# Side-chain changes in a minibinder against an SRPBCC family protein

The target is an SRPBCC family protein from Actinomycetes.

Target sequence: MQAEVRLSVDVAADPDTVWERAVDWTGQREWIPLTHVLNVDGEPLEVGTRVVARTGIGPLGFDDTMTVTSVVSPESGPRSVEVLHTGRVVRGVGEMRVEAHGGGARFWWWERVDVPGGPAAPAVWLVAGPAVRVLFGHALRRFARWVEANAESPAPRR

Starting minibinder: GTAFFILRGFRVILIITKGGKEVIVHIAMDDPERIEELLRKLLELQAREIGVHVWLYENDITVYVYPDSPDPVKTGEKVLEVVRSV

Computed backbone of the complex, before any changes:
Amino acid sequence: MQAEVRLSVDVAADPDTVWERAVDWTGQREWIPLTHVLNVDGEPLEVGTRVVARTGIGPLGFDDTMTVTSVVSPESGPRSVEVLHTGRVVRGVGEMRVEAHGGGARFWWWERVDVPGGPAAPAVWLVAGPAVRVLFGHALRRFARWVEANAESPAPRR
Amino acid sequence: GTAFFILRGFRVILIITKGGKEVIVHIAMDDPERIEELLRKLLELQAREIGVHVWLYENDITVYVYPDSPDPVKTGEKVLEVVRSV
């Protein structure tokens, strides 16, 4: 069984800045809870680049192994990067997109991944799916705050 | 290593990882009828071969050959043969 999660968040920053932050793989520790990148083997937007992240607390965690499989990064217009997750826990296709929206940008995060459990996978997703959507939504809101906080210098208060 | 080429109008990205242990084939085409035919044939290959997994995402197909495959590079070649047959 494969399941899809598709969420977005609006970011009050120019699309170029949002894109730079989105593909800053090591920056994921700033917006994905309990996660830090262990290794990036290649340039961030080079097809074939391998990214390994770890999510969890000490020994209670898992590795998320990703390979960049597609990049669309024109000078203007929507940008995207696709990865293939090949780990033991997360397996499937992931995509991030950034586009101009409402004077800022919209950041999309899509995942189409295998649900473990064989015949029990639908029951697994019934329970896990809502939790995953809440966690992804939380991560996206953290992304927006992180990018917005670093994109502008506050004016001095009087 | 990574190779980019066009095969019967499909835009193909071939990624062979360290020591030939893993193969990724990313395939894109603007014609959804040809993508559907390719997907059907690749799903048949998935059922026949050890360590082959296929994902469709929009109009892009991604095929992964796991290290469990007896010969990931040769299996990747079979994937390309299927692409040629469409």

All structures and shifts in binding described here are computer predictions for each variant, not measurements.

1. The first step changes W to V at position 55 and L to V at position 56. The variant is expected to be a much weaker binder than the starting design, which remains the baseline. On the binder's fourth strand, W55 lies against target Q2, L84, R91, G92 and V93, while L56 only grazes target R112. The variant cannot be placed reliably on the target. Losing the broad tryptophan ring is a plausible cause, though this step does not separate the two changes.

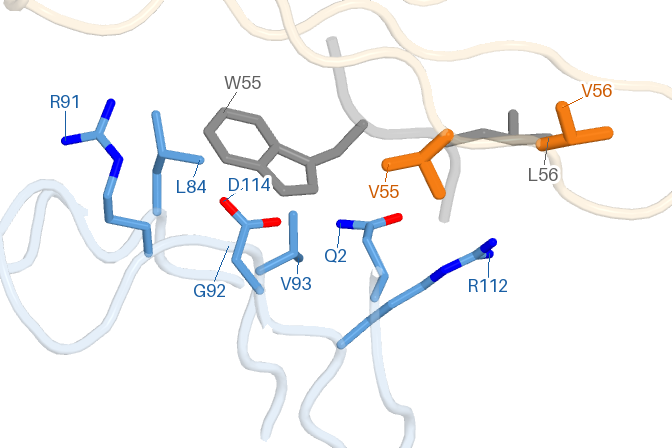
W to V at position 55 and L to V at position 56, with old side chains gray, new ones orange, and target residues, including L84, R91 and V93, blue. The close-ups each come from a single predicted structure, whose polar contacts are dashed; the text counts only contacts that most of the models share.

2. Changing E to D at position 22 and Y to R at position 64 is expected to give a far weaker binder, so neither is kept. In the baseline, E22 on the third strand forms a salt bridge with target R50, and Y64 on the fifth rests on target L84 and T86. Aspartate shortens the acid's reach, and arginine puts a charge beside a leucine. Either could hurt, but there is no dependable model of the complex to check.

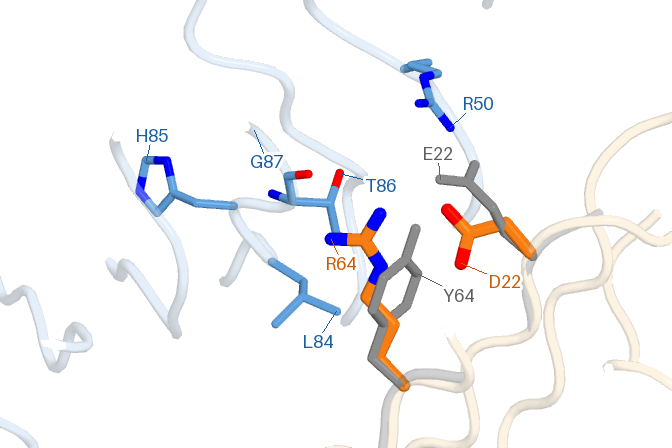
E to D at position 22 and Y to R at position 64, overlaid on the baseline pose near target R50, L84 and T86.

3. With I to W at position 24, the design is expected to be a much weaker binder, and isoleucine stays. This third-strand residue fits against target T67 and L84. The tryptophan variant's placement is uncertain, perhaps because the ring is too bulky for that space.

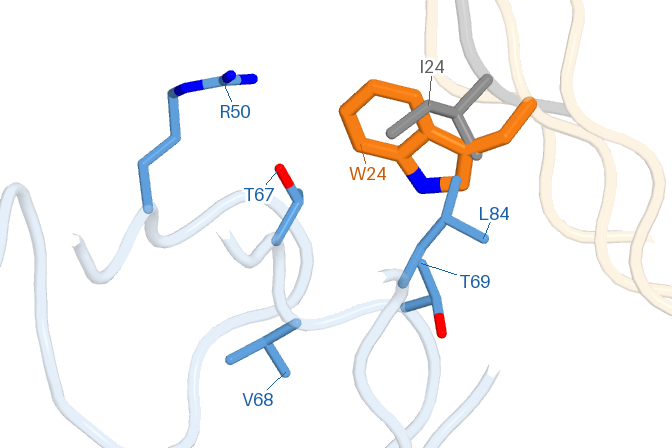
I to W at position 24, beside target T67, T69 and L84.

4. This step pairs Y to I at position 57 with Y to W at position 64. A far weaker binder is expected, and the baseline holds. Binder Y57, on the fourth strand, contacts target V93, E95 and W110 and makes a hydrogen bond to that glutamate. Isoleucine cannot make this bond, while tryptophan at position 64 may crowd target L84 and T86. Without a trustworthy bound structure, both explanations remain open.

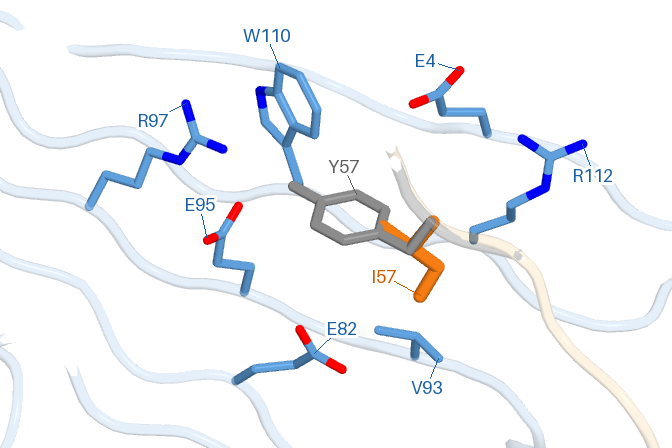
Y to I at position 57, overlaid on the baseline pose near target V93, E95 and W110.

5. After T to I at position 2, the design is expected to be about as strong a binder as before, and the change is not adopted. Both side chains merely brush target V47 and G48 from the first strand, so the extra hydrophobic surface probably has little to act on.

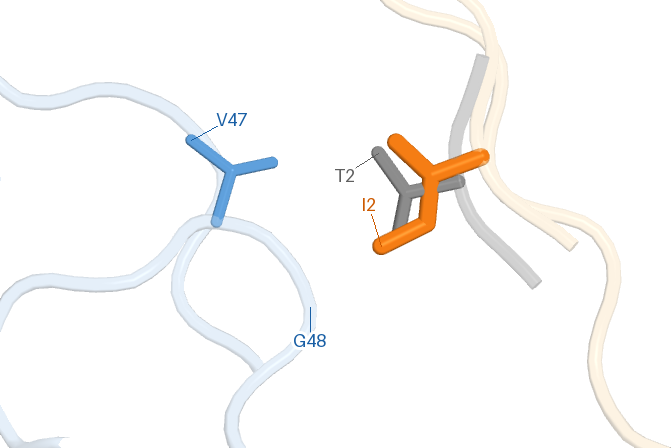
T to I at position 2, next to target V47 and G48.

6. The variant with W to K at position 55 is expected to be a weaker binder and is set aside. Lysine's flexible chain is a poor copy of the flat ring that covers target L84, G92 and V93, and its charge would sit near target R91. Its contacts cannot be modelled reliably, but this single change suggests that the tryptophan itself matters.

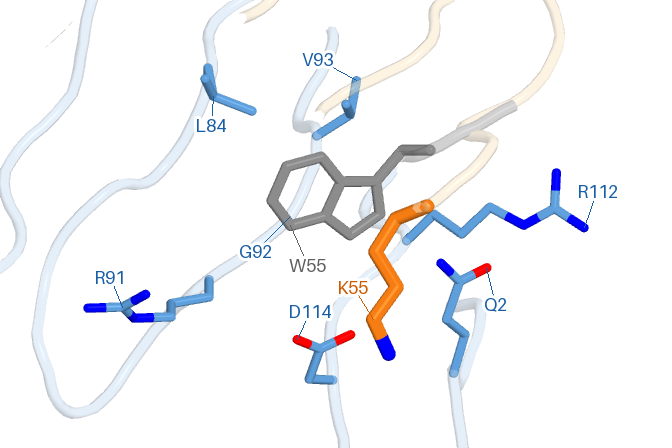
W to K at position 55, among target Q2, L84, R91, G92 and V93.

7. Next come E to Y at position 22 and H to T at position 26, together expected to make a much weaker binder. Tyrosine lacks the charge that pairs E22 with target R50. Further along the third strand, H26 touches target T69 and hydrogen bonds to target E82, which threonine may be too short to reach. No convincing complex emerges to distinguish these effects, and both changes are dropped.

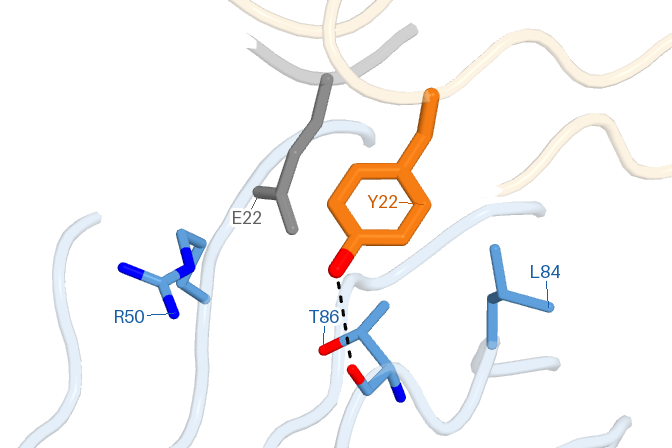
E to Y at position 22, with target R50, L84 and T86.

8. Changing Y to H at position 57 is expected to produce a stronger binder, which becomes the baseline. Like tyrosine, histidine sits against target V93, E95 and W110 and hydrogen bonds to target E95. The contacts therefore do not explain the gain, although a smaller polar ring may fit more comfortably.

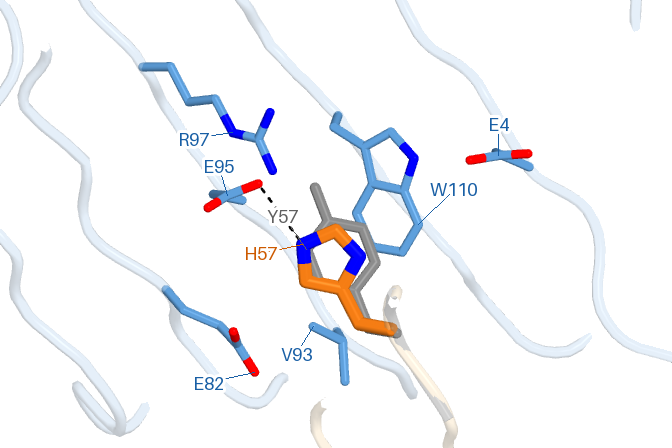
Y to H at position 57, facing target V93, E95 and W110.

9. A design with G to D at position 19 and E to K at position 37 is expected to be neither a stronger nor a weaker binder, so the baseline stands. Position 19 is in a loop and position 37 is in the first helix. Neither keeps a consistent contact with the target, before or after.

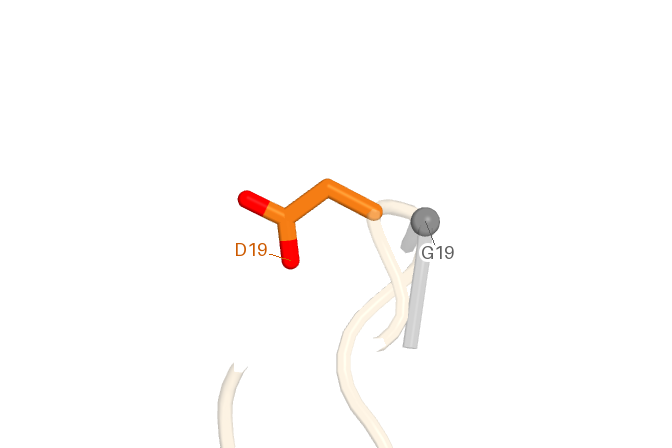
G to D at position 19, with no target residue close enough to draw.

10. Combining H to W at position 53 with H to R at position 57 is expected to yield a far weaker binder, and both histidines stay. On the fourth strand, H53 only skims target Q2 and D114, whereas H57 lies against target V93 and W110 and bonds to target E95. Arginine could in principle pair with that glutamate, but the variant has no well-defined binding arrangement. Either larger side chain might disturb the fit.

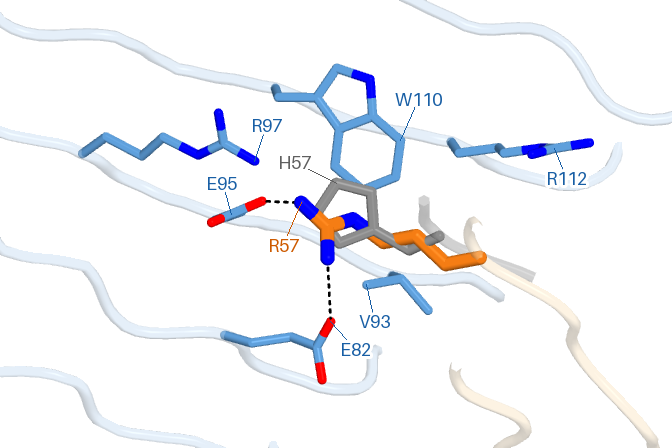
H to R at position 57, near target V93, E95, R97 and W110.

11. With D to R at position 60, the design is expected to be a much stronger binder and takes over as the baseline. On the fifth strand, aspartate sits close to target E82, negative beside negative. Arginine instead forms salt bridges with both target E82 and E95. It also approaches the positive target R97, but turning a repulsion into attraction appears to outweigh that cost.

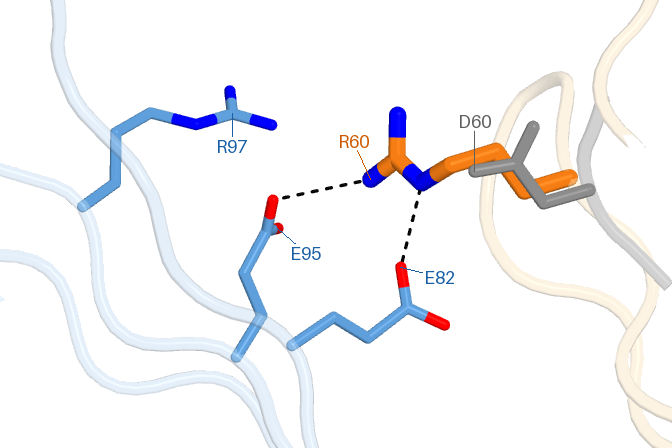
D to R at position 60, with target E82, E95 and R97.

12. Changing E to V at position 22 on its own is expected to leave a much weaker binder, so glutamate is retained. Valine cannot replace the salt bridge to target R50, and the variant's position on the target becomes uncertain. The charge pair seems important to this baseline, and disturbing it may also have contributed in steps 2 and 7.

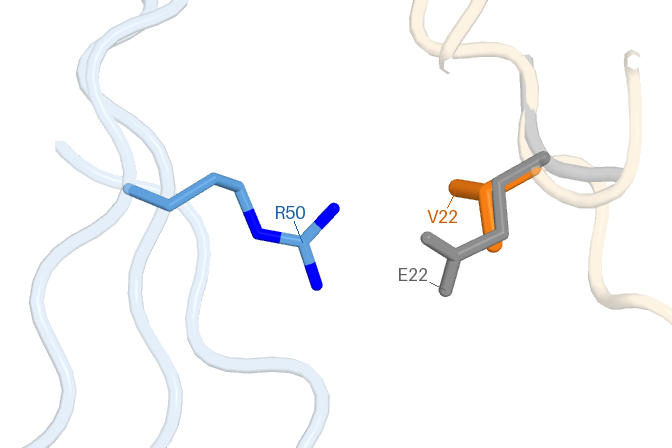
E to V at position 22, overlaid on the baseline pose beside target R50.

13. Here E to R at position 22 accompanies Y to F at position 64. The result is expected to be a far weaker binder and is discarded. Arginine would face target R50 with a like charge, while phenylalanine keeps the ring that meets target L84 and T86 but loses the hydroxyl. Step 12 makes position 22 the likelier cause, though no reliable structure confirms it.

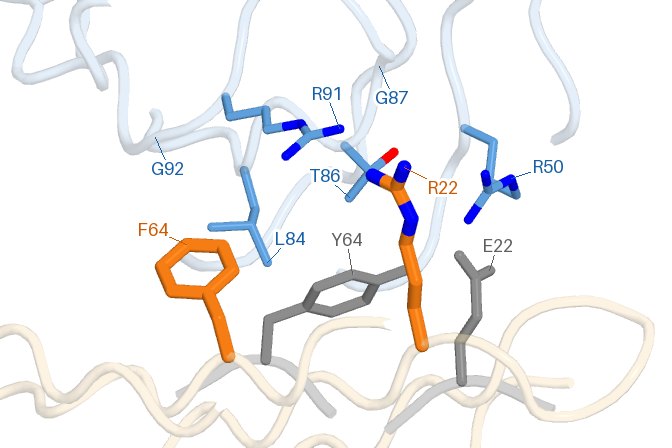
E to R at position 22 and Y to F at position 64, near target R50, L84 and T86.

14. From E to I at position 58 and Y to R at position 64, a much weaker binder is expected, leaving the baseline unchanged. Binder E58, in a loop, lies near the like-charged target E95 but forms a salt bridge with target R97. Isoleucine gives up that bridge, and arginine removes the ring resting on target L84 and T86. The new contacts are unresolved, and either loss could matter.

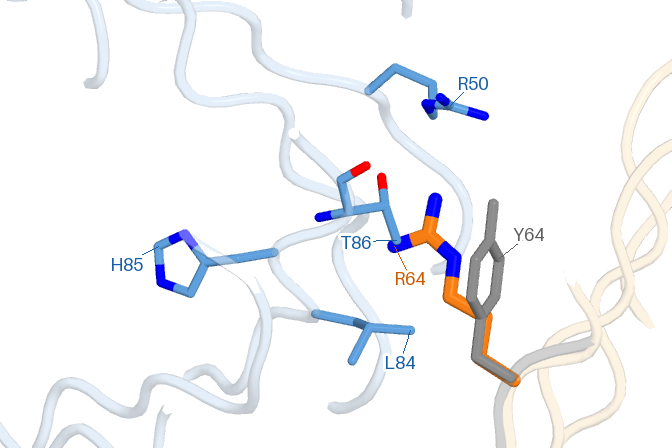
Y to R at position 64, overlaid on the baseline pose near target R50, L84 and T86.

15. The pairing of T to Q at position 17 with Y to D at position 66 is expected to make a stronger binder, and both enter the baseline. On the second strand, T17 scarcely reaches target R50, whereas Q17 hydrogen bonds to target T67. In a loop, Y66 leans on target R91, whereas D66 forms a salt bridge with it. Other contacts shift too: binder I15 trades target G48 for T67, binder H53 moves its hydrogen bond from target D114 to R91, and binder W55 gains contact with target R112. The improvement cannot be assigned to either change alone.

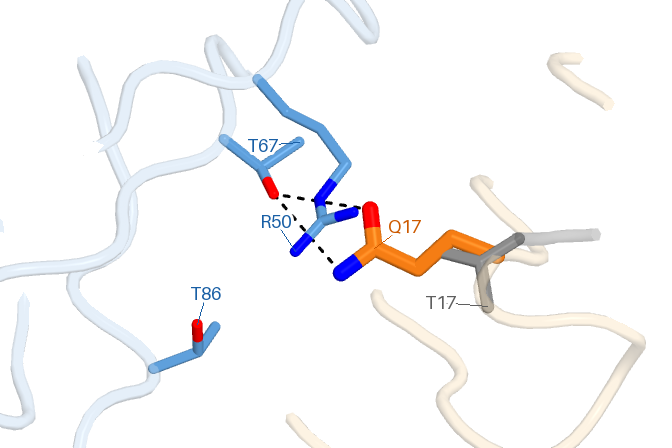
T to Q at position 17, with target R50, T67 and T86.

16. A change from I to E at position 15 is expected to give a weaker binder and is not carried forward. From the second strand, isoleucine nestles against target V47, T67 and T69, while glutamate meets only target G48. Binder T2 and Q17 pick up contacts, but H26 loses its packing against target T69, and Y64 against target R91. A charged group probably suits this patch less well than a branched hydrocarbon.

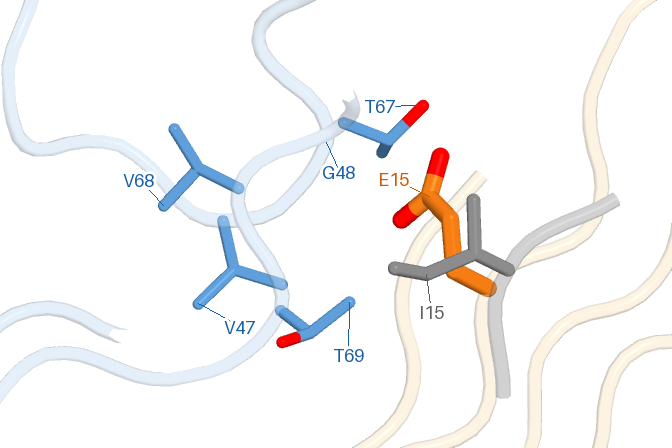
I to E at position 15, beside target V47, G48, T67 and T69.

17. With I to Y at position 15 and D to W at position 66, the design is expected to be a far weaker binder, so the baseline stays. Like glutamate, Y15 contacts target G48 in place of V47, T67 and T69. Binder W66 lies against target T86 and R91 but cannot form a salt bridge. Hydrogen bonds from Q17 to target T67 and from H53 to target R91 also disappear. Binder E22 regains a bridge to target R50 that the baseline now lacks, apparently too little to compensate.

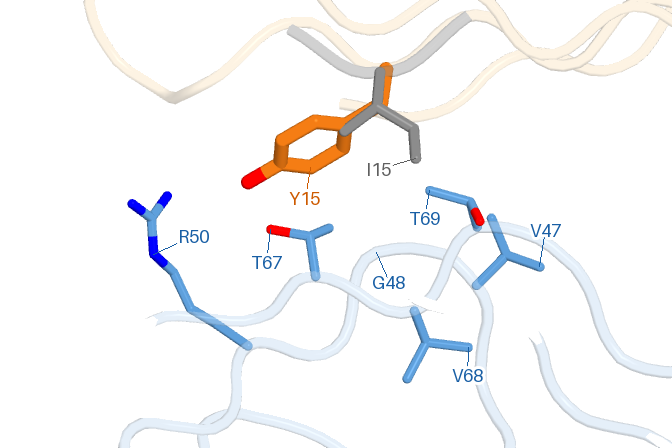
I to Y at position 15, with target V47, G48, R50, T67 and T69.

18. Changing D to T at position 66 is expected to leave a binder of similar strength, and aspartate is kept. Threonine makes only glancing contact with target R91, so the salt bridge goes, along with hydrogen bonds from H53 to target R91 and from W55 to target D114. This tolerance suggests that the bridge adds little. The gain in step 15 may owe more to Q17 or to removing Y66.

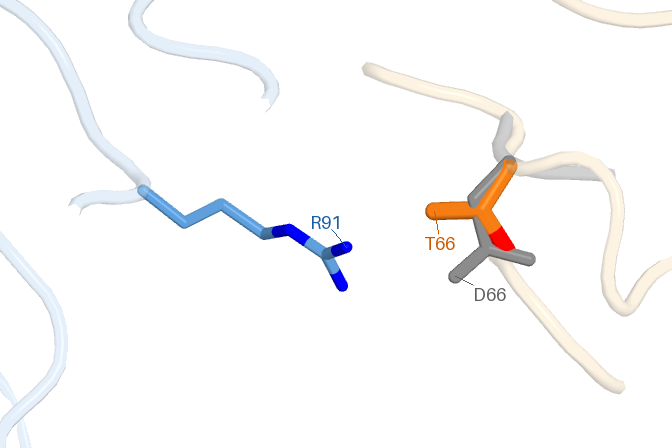
D to T at position 66, next to target R91.

The best design is the baseline from step 15, expected to be a much stronger binder than the start. It carries T to Q at position 17, Y to H at position 57, D to R at position 60 and Y to D at position 66.

Final minibinder: GTAFFILRGFRVILIIQKGGKEVIVHIAMDDPERIEELLRKLLELQAREIGVHVWLHENRITVYVDPDSPDPVKTGEKVLEVVRSV

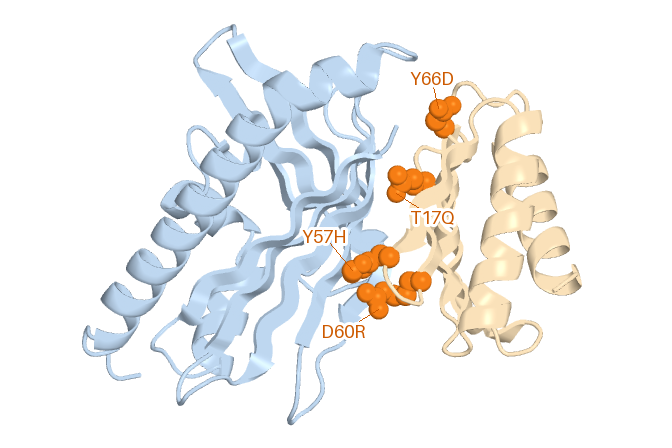
The final complex, with the target pale blue, the binder pale orange and side chains that differ from the start as orange spheres.

Against this target, the predictions favor binder strands that combine close packing with well-placed charges. The clearest gain comes from arginine at position 60, facing target E82 and E95. Nearby, histidine is preferred to tyrosine at position 57, where it hydrogen bonds to target E95. The packing calls for a broad tryptophan at position 55, over target L84 and R91 to V93, and for compact, hydrophobic isoleucines at positions 15 and 24, around target T67.

Glutamate is the safest choice at position 22, although its bridge to target R50 is absent from the final model. Binder Q17, H26, E58 and Y64 are also worth keeping, with the caution that each is tested only alongside another change. Position 66 accepts aspartate or threonine, and the changes at positions 2, 19 and 37 make little difference. The predictions argue against an acid at position 15 or 60, a bulky ring at position 24, and giving up the tryptophan at position 55.